This is a small two-helix binder seated on the chi subunit of DNA polymerase III from Alteromonas, a component of the bacterial replication machinery. The structures and the effects described here are all computed, by comparing modelled interfaces, and none has been measured.

Target sequence: MPQVVFHALSSEQQAPQRACELVADAYTKRQRCRILCATQKQAEEVDELLWQFPADRFIPHNMYGEGPASGTPVEICWQPQQIEKCHVIVNLTDELVSNPQQFLFIYDFVPADEDAKQKARLRYKHYQQAGYAMQFESVEN

Starting design, the first baseline: SMTRKELLAKLAEDIEAFGETAGVVGQLLQNLAKALKAGDKEAAEYAFARTIKVADPNGEIWESIKSLVEKLL

Here is the predicted structure of the unmutated complex.
């Protein structure tokens, strides 16, 4: 049974940058991570960001299809069918994560923008009504 | 200031990260070879560009390793 965690974002925070922090933490814990982006272009932007951020860490990562068959610690994807079983999935899309049972943790975001916030609230309710363990992380300053 | 123990731990982490990166470069080279054999120019150009990027993204890992080796030797 996965833990579904929604991370609130301030108006100054961006989901991709927060995702890089979460992935760096998971890599330190030796958890295999996947990041699901909405498009390949977004995935390429996250790939570039993760080379630069966090600035004090080097996080090895690759885009889908670039890793050896034995797997890699961090992989960036842009289609749901590219996601395989792993410890942590970070959702940068506005859709529900498919097959939630194959993960230990599902990380999602609640942006400051009201339209995106409402979409995130609907995802939260869906996971909650489906009986998943829910956690909400408020903005920390 | 970092102790020798802390420097060695940092070097070991950087070496592990480079090991993961080398595995990715290896797979990208296989993808490139496959694209070339198939005559798929677009896939070959993409695989090559990705290979170059992953092998030396910003010089960060190689500079870190080089610096630590110089301090410890």
């Amino acid at each position: 049974m996965p833990q579904v965690v929604f991370h609130a974002l301030s108006s100054e925070q961006q989901a991709p940058q927060r995702a890089c922090e979460l992935v760096a933490d998971a890599y330190t814990k030796r958890q295999r991570c996947r990041i699901l982006c909405a498009t390949q272009k977004q995935a390429e932007e996250v790939d570039e960001l993760l080379w630069q951020f966090p600035a004090d860490r080097f996080i090895p990562h690759n885009m889908y299809g670039e890793g050896p068959a034995s797997g890699t610690p961090v992989e960036i994807c842009w289609q749901p069918q590219q996601i395989e079983k792993c410890h942590v999935i970070v959702n940068l899309t506005d859709e529900l994560v498919s097959n939630p049972q194959q993960f230990l943790f599902i990380y999602d975001f609640v942006p400051a923008d009201e339209d995106a916030k409402q979409k995130a609230r609907l995802r939260y309710k869906h996971y909650q009504q489906a009986g998943y363990a829910m956690q909400f992380e408020s903005v920390e300053n | 200031s970092m102790t020798r123990k802390e420097l060695l731990a940092k070097l070991a982490e950087d070496i592990e990260a480079f090991g993961e990166t080398a595995g990715v470069v290896g797979q990208l080279l296989q993808n490139l070879a496959k694209a070339l054999k198939a005559g798929d120019k677009e896939a070959a150009e993409y695989a090559f560009a990705r290979t170059i990027k992953v092998a030396d993204p910003n010089g960060e890992i190689w500079e870190s390793i080089k610096s630590l080796v110089e301090k410890l030797l």

The binder's first helix runs along the target's loops. Near its start, Ala17 rests on target Phe58 and Pro60, and Glu20 lies against target Pro60 and Pro73. Further along, Val24 touches target Asn62 and Glu66, Gln27 covers target Glu66, Gly67 and Pro68, and Leu28 also meets Glu66. The side chain of binder Asn31 hydrogen-bonds to the backbone of target Gly65.

The second helix faces a more acidic surface. Binder Tyr46 hydrogen-bonds to target Gln40 and Glu44, Arg50 forms salt bridges with target Asp47 and Glu66, and Lys53 pairs with target Glu48. Beyond them, binder Val54 and Pro57 sit against target Trp51, and Ile61 reaches target Phe58. The site therefore mixes greasy and aromatic patches with a cluster of negative charge.

Each step below changes the current baseline, and a mutation is carried forward only if the step improves on it.

Step 1: E16G + E20D + N58F

The three mutations together are predicted to diminish binding by a large margin, so the baseline stays. In the baseline, binder Glu16 comes loosely near target Arg30, Glu20 lies against target Pro60 and Pro73, and Asn58 brushes target Trp51 and Gln52. With the changes, the model no longer settles on a reliable placement, so no new contacts can be read. Losing the negative side chain near Arg30 may contribute, but the three effects cannot be separated.

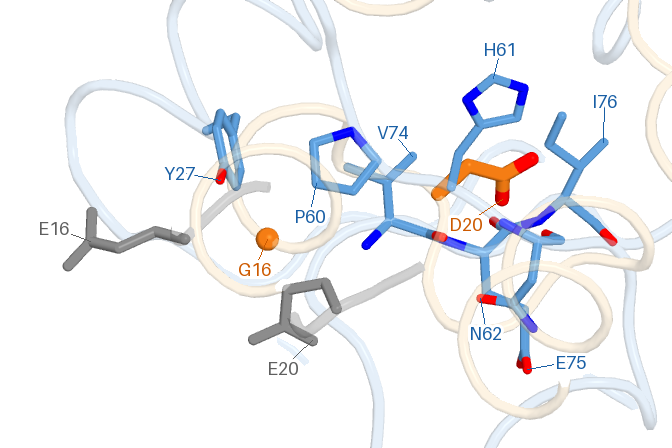
Close-up of E20D and E16G laid onto the earlier design's pose, with the old side chains gray, the new ones orange and target residues including Tyr27, Pro60 and Asn62 blue. Here and below, any dashes link polar atoms that lie close in one sampled model; a bond that most other predictions lack is treated as absent in the text.

Step 2: E20D + G23N + V54M

The predicted effect is neutral, and the baseline is kept. Binder Asp20 still touches target Pro60 and Pro73, and adds a hydrogen bond to target Tyr27 and a salt bridge with target Arg30. Asn23 now rests on target Pro68, which Gly23 only approached, and Met54 keeps Val54's contact with target Trp51. Meanwhile, binder Tyr46 gives up its hydrogen bonds to target Gln40 and Glu44 for one to Glu66. The gains and losses may roughly cancel.

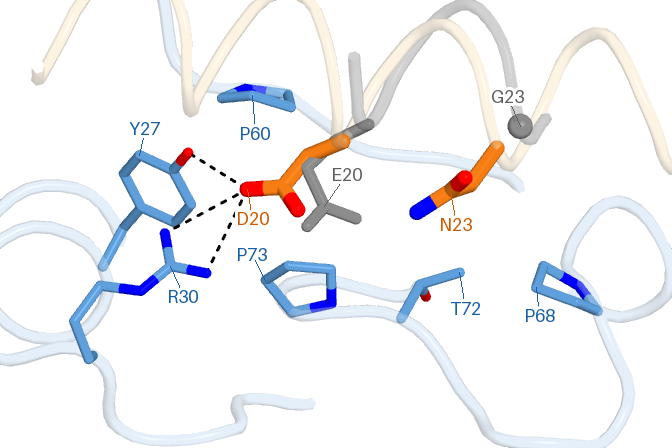
Close-up of E20D and G23N, with target residues including Tyr27, Arg30, Pro60 and Pro73 drawn.

Step 3: Q27K

Predicted affinity is far lower with this single mutation, and the baseline is unchanged. Binder Gln27 sits on target Glu66, Gly67 and Pro68, a neutral polar side chain over a tight loop. Lysine brings a positive charge that might be expected to suit Glu66, yet the model loses confidence in how the binder docks. The contacts do not explain why.

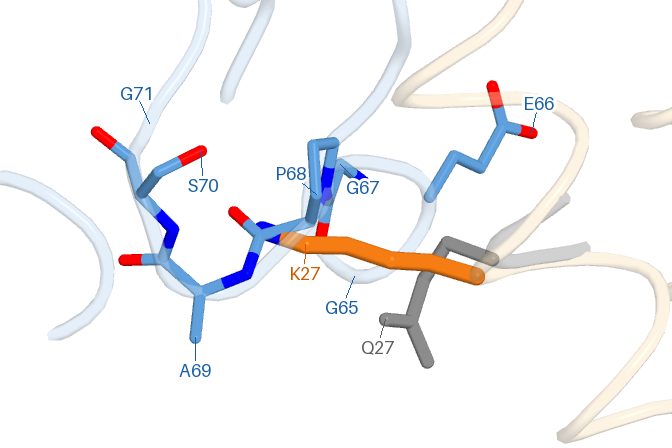
Close-up of Q27K laid onto the earlier design's pose, with target residues including Gly65, Glu66, Gly67 and Pro68 drawn.

Step 4: L36V

This mutation is predicted to be strongly deleterious, and the baseline stands. Binder Leu36 lies late in the first helix and has no steady contact with the target. Valine is also greasy but smaller, and with it the placement on the target becomes unreliable. The interface contacts offer no explanation; a change in the binder's own packing is possible, but it is not shown.

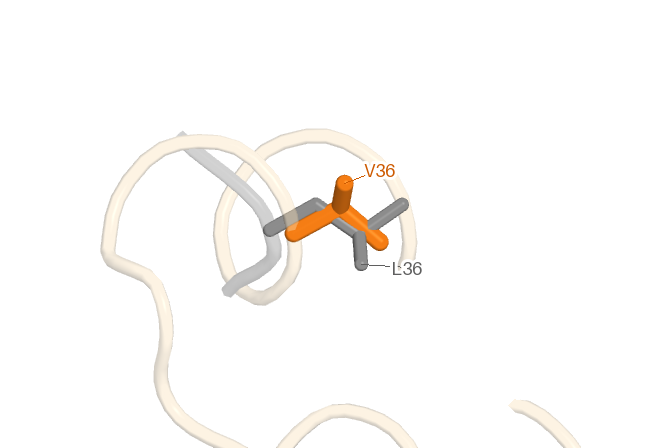
Close-up of L36V laid onto the earlier design's pose, with no target residue close enough to be drawn.

Step 5: Y46K

The predicted effect is negative, though not among the most severe, and the baseline remains. Binder Tyr46, on the second helix, hydrogen-bonds to target Gln40 and Glu44. Lysine could in principle attract Glu44, but it lacks tyrosine's aromatic ring and hydroxyl, and no dependable docked arrangement emerges. Positive charge alone does not seem to replace what tyrosine offers here.

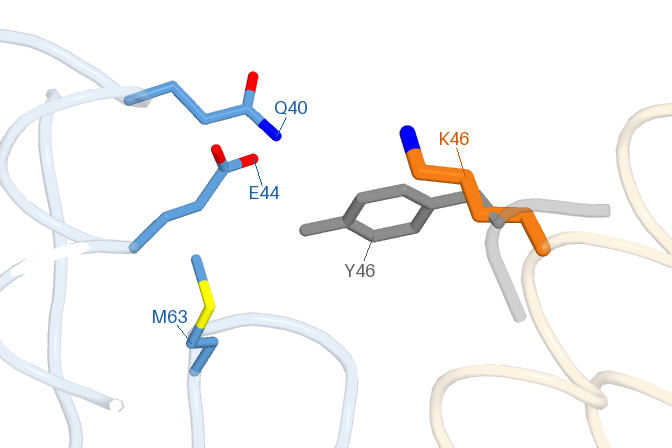
Close-up of Y46K, with target residues Gln40, Glu44 and Met63 drawn.

Step 6: R50S

Binding is predicted to drop sharply, so the baseline does not change. Binder Arg50 is in the middle of the second helix, where it forms salt bridges with target Asp47 and Glu66 and also lies against target Met63. Serine is short and uncharged. It cannot form those salt bridges, which probably accounts for much of the loss, although the variant's own placement is too uncertain to inspect.

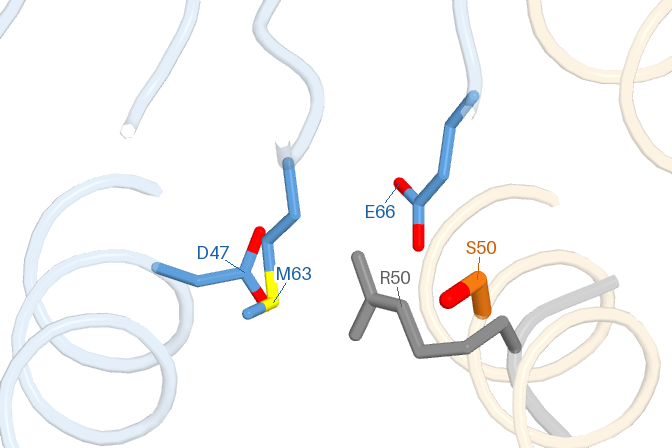
Close-up of R50S laid onto the earlier design's pose, with target residues Asp47, Met63 and Glu66 drawn.

Step 7: T21V + Q27E + N58D

Together these mutations are predicted to be strongly deleterious, and the baseline is retained. Binder Thr21 has only slight contact with target Phe58 and Pro60, and Asn58 has equally little with Trp51 and Gln52. Gln27 is more involved, covering target Glu66, Gly67 and Pro68. Glutamate there would bring a negative charge close to Glu66, a plausible source of repulsion. The docked placement is not reliable, however, and the step does not isolate any one change.

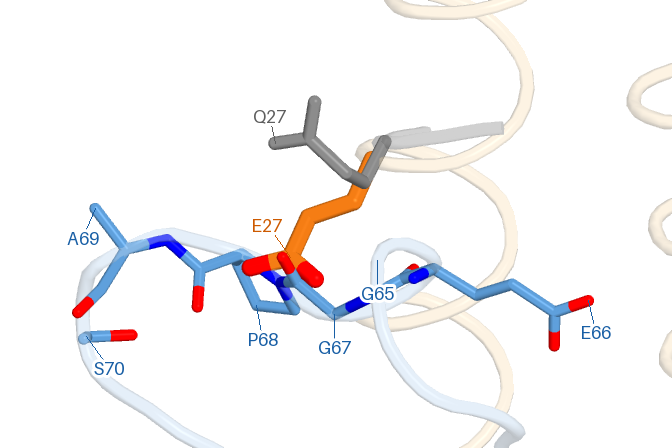
Close-up of Q27E laid onto the earlier design's pose, with target residues including Gly65, Glu66, Gly67 and Pro68 drawn.

Step 8: E20Y

This mutation is predicted to boost binding, and E20Y joins the baseline. Binder Glu20 rested on target Pro60 and Pro73 without using its charge in a listed contact. Tyr20 keeps both prolines and adds target Thr72. A broad aromatic ring is well suited to lying against proline, which likely helps. From here on, every comparison is with the design carrying Tyr20.

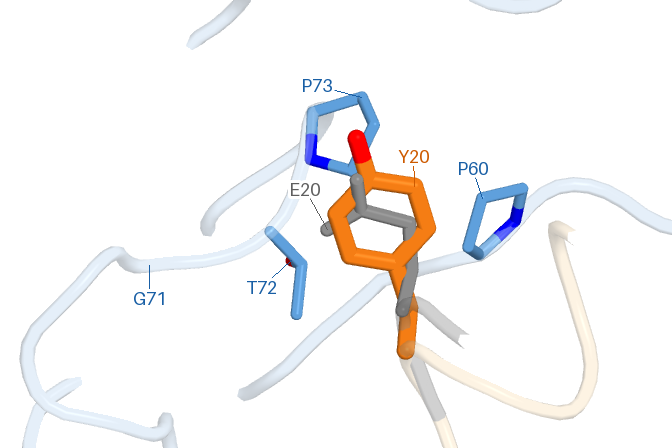
Close-up of E20Y, with target residues Pro60, Gly71, Thr72 and Pro73 drawn.

Step 9: Q27R

Predicted affinity falls by a wide margin, and the baseline keeps Gln27. In the Tyr20 design, this binder residue contacts target Glu66 and Gly67. Arginine is larger and positively charged, so attraction to Glu66 would seem possible, but the model finds no trustworthy placement. As with Q27K, favorable charge on paper does not rescue the position, and the contacts give no clear cause.

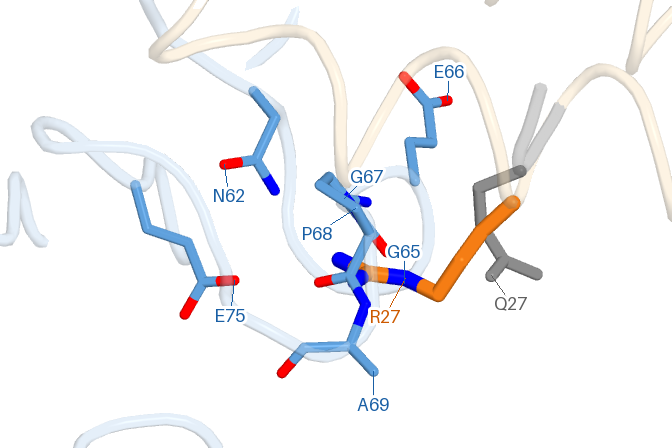
Close-up of Q27R laid onto the earlier design's pose, with target residues including Asn62, Gly65, Glu66 and Gly67 drawn.

Step 10: Y20Q + Y46H + I61P

The combination is predicted to diminish binding, and none of it is carried forward. Binder Gln20 still touches target Pro60 and Pro73 but loses Thr72. His46 only skims target Gln40, Glu44 and Glu66, where Tyr46 hydrogen-bonded to the first two. Pro61 keeps target Phe58 but drops Trp51. Losing aromatic and greasy surface may weaken the fit, though the step cannot say which mutation matters most.

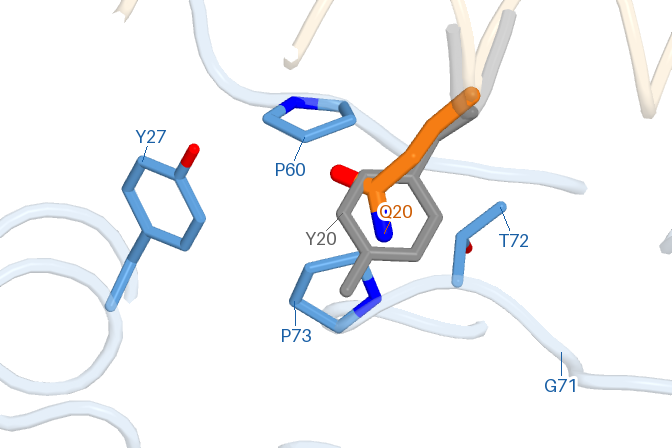
Close-up of Y20Q, with target residues including Tyr27, Pro60, Thr72 and Pro73 drawn.

Step 11: E13D + A17E + R50Q

The predicted effect is strongly negative, and the baseline holds. Binder Glu13 forms a salt bridge with target Arg57, Ala17 rests on target Phe58 and Pro60, and Arg50 pairs with target Asp47 and Glu66. Glutamine at 50 is polar but uncharged, so it cannot keep those salt bridges, a likely contributor. Glu17 also puts charge on a greasy patch. With no reliable placement, the shares of blame stay unknown.

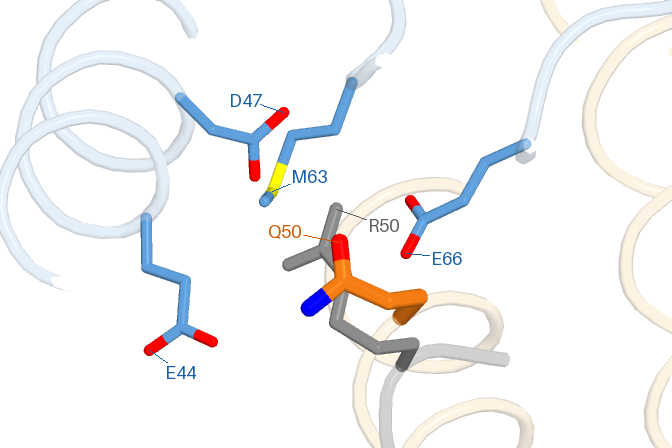
Close-up of R50Q laid onto the earlier design's pose, with target residues Glu44, Asp47, Met63 and Glu66 drawn.

Step 12: N31K + K53R + E60T

Together these are predicted to be highly deleterious, and the baseline is unaltered. Binder Arg53 preserves the salt bridge with target Glu48, and position 60 has no steady target contact before or after. The visible loss is at position 31: Asn31's side chain hydrogen-bonded to the backbone of target Gly65, while Lys31 merely comes near it. That lost bond is a reasonable suspect, not a proven cause.

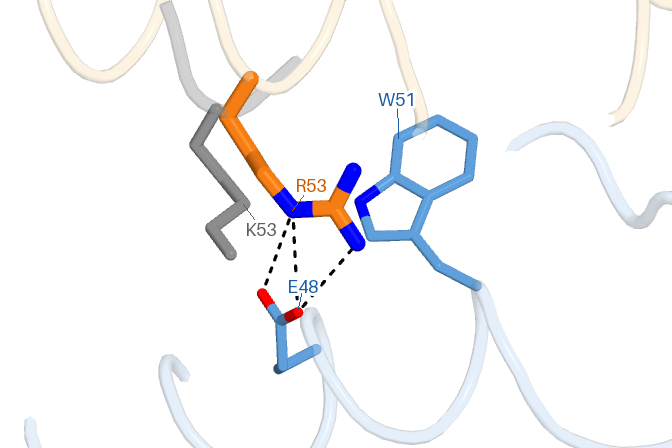
Close-up of K53R, with target residues Glu48 and Trp51 drawn.

Step 13: Q27K

On the Tyr20 design, this mutation is again predicted to weaken binding greatly, so Gln27 stays in the baseline. Binder Gln27 touches target Glu66 and Gly67, and lysine leaves the docked placement unresolved. Tyr20 therefore does not make lysine acceptable at position 27. The contacts still do not show why a positive charge fails beside Glu66.

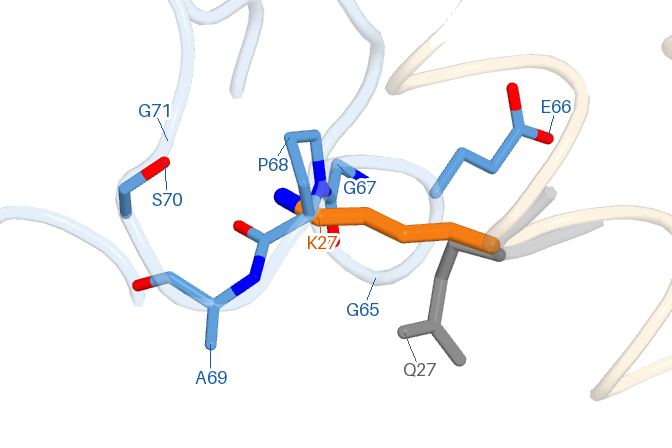
Close-up of Q27K laid onto the earlier design's pose, with target residues including Gly65, Glu66, Gly67 and Pro68 drawn.

Step 14: F18S + Q27K + L28D

Predicted affinity is much lower for this trio, and the baseline persists. Binder Phe18 lightly meets target Phe58, Gln27 covers target Glu66 and Gly67, and Leu28 rests against Glu66. Asp28 would replace a greasy side chain with a negative one near Glu66, where like charges should repel. Q27K alone is already predicted to be very harmful, so the added effect of the other two cannot be judged. The model gives no dependable pose.

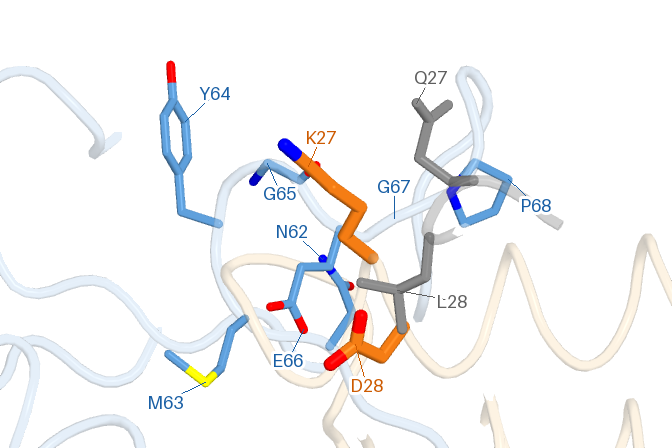
Close-up of Q27K and L28D laid onto the earlier design's pose, with target residues including Asn62, Gly65, Glu66 and Gly67 drawn.

Step 15: M2L

This mutation is predicted to diminish binding severely, and the baseline is untouched. Binder Met2 lies in the loop before the first helix, with no steady target contact. Leucine is also greasy, so the chemical change is modest, yet confidence in the docked arrangement disappears. Nothing at the interface explains so large an effect, and it deserves caution.

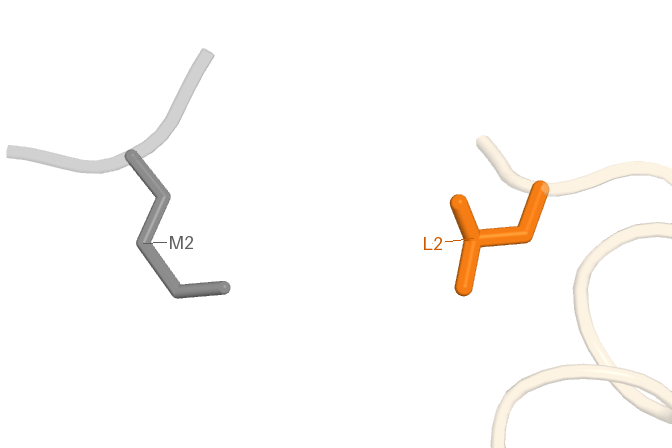
Close-up of M2L laid onto the earlier design's pose, with no target residue close enough to be drawn.

Step 16: K53T

The predicted effect is neutral, and the baseline keeps Lys53. That binder residue forms a salt bridge with target Glu48; Thr53 has no charge and makes only faint contact with it. Elsewhere, binder Asp14 now rests on target Phe58 and Thr21 on target Trp51. These new contacts may offset the lost salt bridge, which appears helpful at most, not essential.

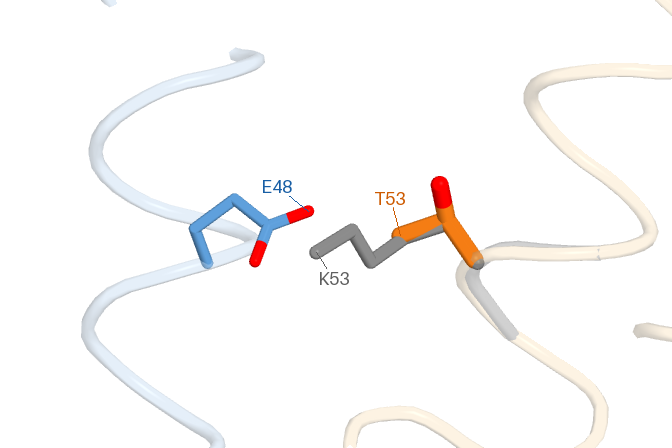
Close-up of K53T, with target residue Glu48 drawn.

Step 17: V24Y + L28F + N31D

The three mutations are predicted to be strongly deleterious in combination, and the baseline continues. Binder Val24 touches target Asn62 and Glu66, Leu28 lies on Glu66, and Asn31's side chain hydrogen-bonds to the backbone of target Gly65. Tyrosine and phenylalanine are both bulkier than the residues they replace, so crowding is possible. The placement is too uncertain to confirm it, or to separate it from the effect of N31D.

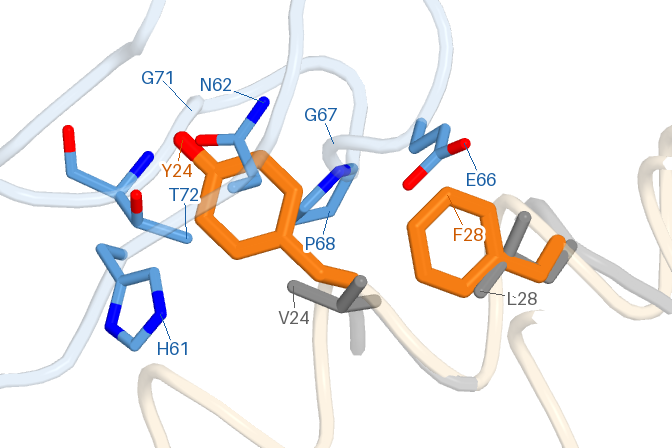
Close-up of V24Y and L28F laid onto the earlier design's pose, with target residues including His61, Asn62, Glu66 and Gly67 drawn.

Step 18: A38E + A55L + P57K

Together these mutations are predicted to boost binding by a large margin, and all three enter the baseline beside E20Y. Binder Lys57 keeps Pro57's contact with target Trp51 and adds a salt bridge with target Glu48, a good match of opposite charges. Glu38 and Leu55 have no steady target contact. Elsewhere, binder Lys10 hydrogen-bonds to the backbone of target Asp56, Glu16 to target Tyr27, and Thr21 rests on Trp51. Lys57 offers the clearest direct gain, but its share is not isolated.

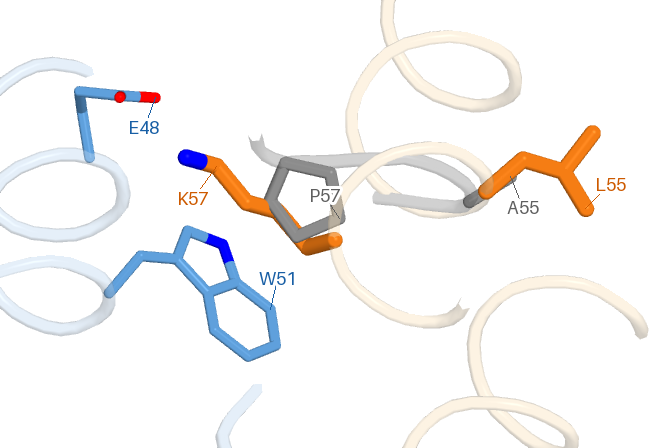
Close-up of P57K and A55L, with target residues Glu48 and Trp51 drawn.

Step 19: Q27N + L28E + R50Y

Against the strengthened baseline, predicted affinity is far lower, and none of these mutations is kept. Binder Asn27 still touches target Glu66 and Gly67, and its side chain hydrogen-bonds to the backbone of Gly65, Glu66 and Gly67. Glu28, however, places a negative charge near Glu66. Tyr50 hydrogen-bonds to target Asp47 but loses Arg50's two salt bridges. Binder Lys53 gains one with Asp47, while Val24 loses Glu66 and Tyr46 loses its hydrogen bond to Gln40 and its contact with Glu44. The poorer charge match around Glu66 may outweigh the gains.

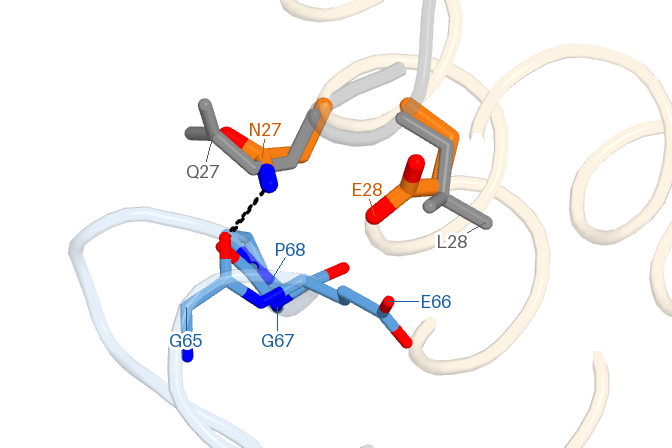
Close-up of Q27N and L28E, with target residues Gly65, Glu66, Gly67 and Pro68 drawn.

The overall best is the design from Step 18, which carries E20Y, A38E, A55L and P57K. Its predicted affinity is far higher than that of the starting design.

Final design: SMTRKELLAKLAEDIEAFGYTAGVVGQLLQNLAKALKEGDKEAAEYAFARTIKVLDKNGEIWESIKSLVEKLL

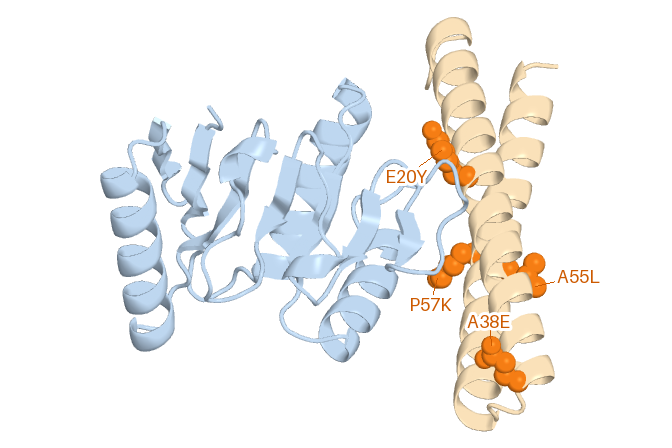
The whole final complex, with the target pale blue, the binder pale orange and the side chains that differ from the start shown as orange spheres.

What this target wants from a binder

The predictions favor a binder that matches two surfaces at once. Along the target's loops, binder position 20 does best with an aromatic side chain: tyrosine covers target Pro60, Thr72 and Pro73, and the single change from glutamate is favorable. Aspartate there is tolerated in a neutral combination. Nearby, small Ala17 suits target Phe58 and Pro60, though its replacement was only tried alongside other changes.

Around target Glu66, the safest course is to keep binder Gln27. Lysine and arginine each fail alone, and glutamate and asparagine appear only in losing combinations. Positive charge is therefore not a general remedy near an acidic residue. Val24, Leu28 and Asn31 also merit keeping, with less certainty, because their mutations were never isolated. Acidic side chains at 28 look especially risky beside Glu66.

On the second helix, position 50 calls for a long, positively charged side chain facing target Asp47 and Glu66. Serine fails alone, and the losing combinations with glutamine or tyrosine are consistent with that need. Tyrosine is favored at 46 over lysine, and probably over histidine. At 57, lysine can combine contact with target Trp51 and a salt bridge with Glu48, but its benefit comes bundled with A38E and A55L. Lys53 is more negotiable, since threonine is predicted to be neutral.

Finally, distance from the target does not make a position safe to change. L36V and M2L are both predicted to be very harmful without touching the target, for reasons the contacts do not reveal. The predictions favor holding such positions fixed, preserving Gln27 and Arg50, and seeking gains where an aromatic ring can cover proline or a positive charge can reach an unsatisfied acidic residue.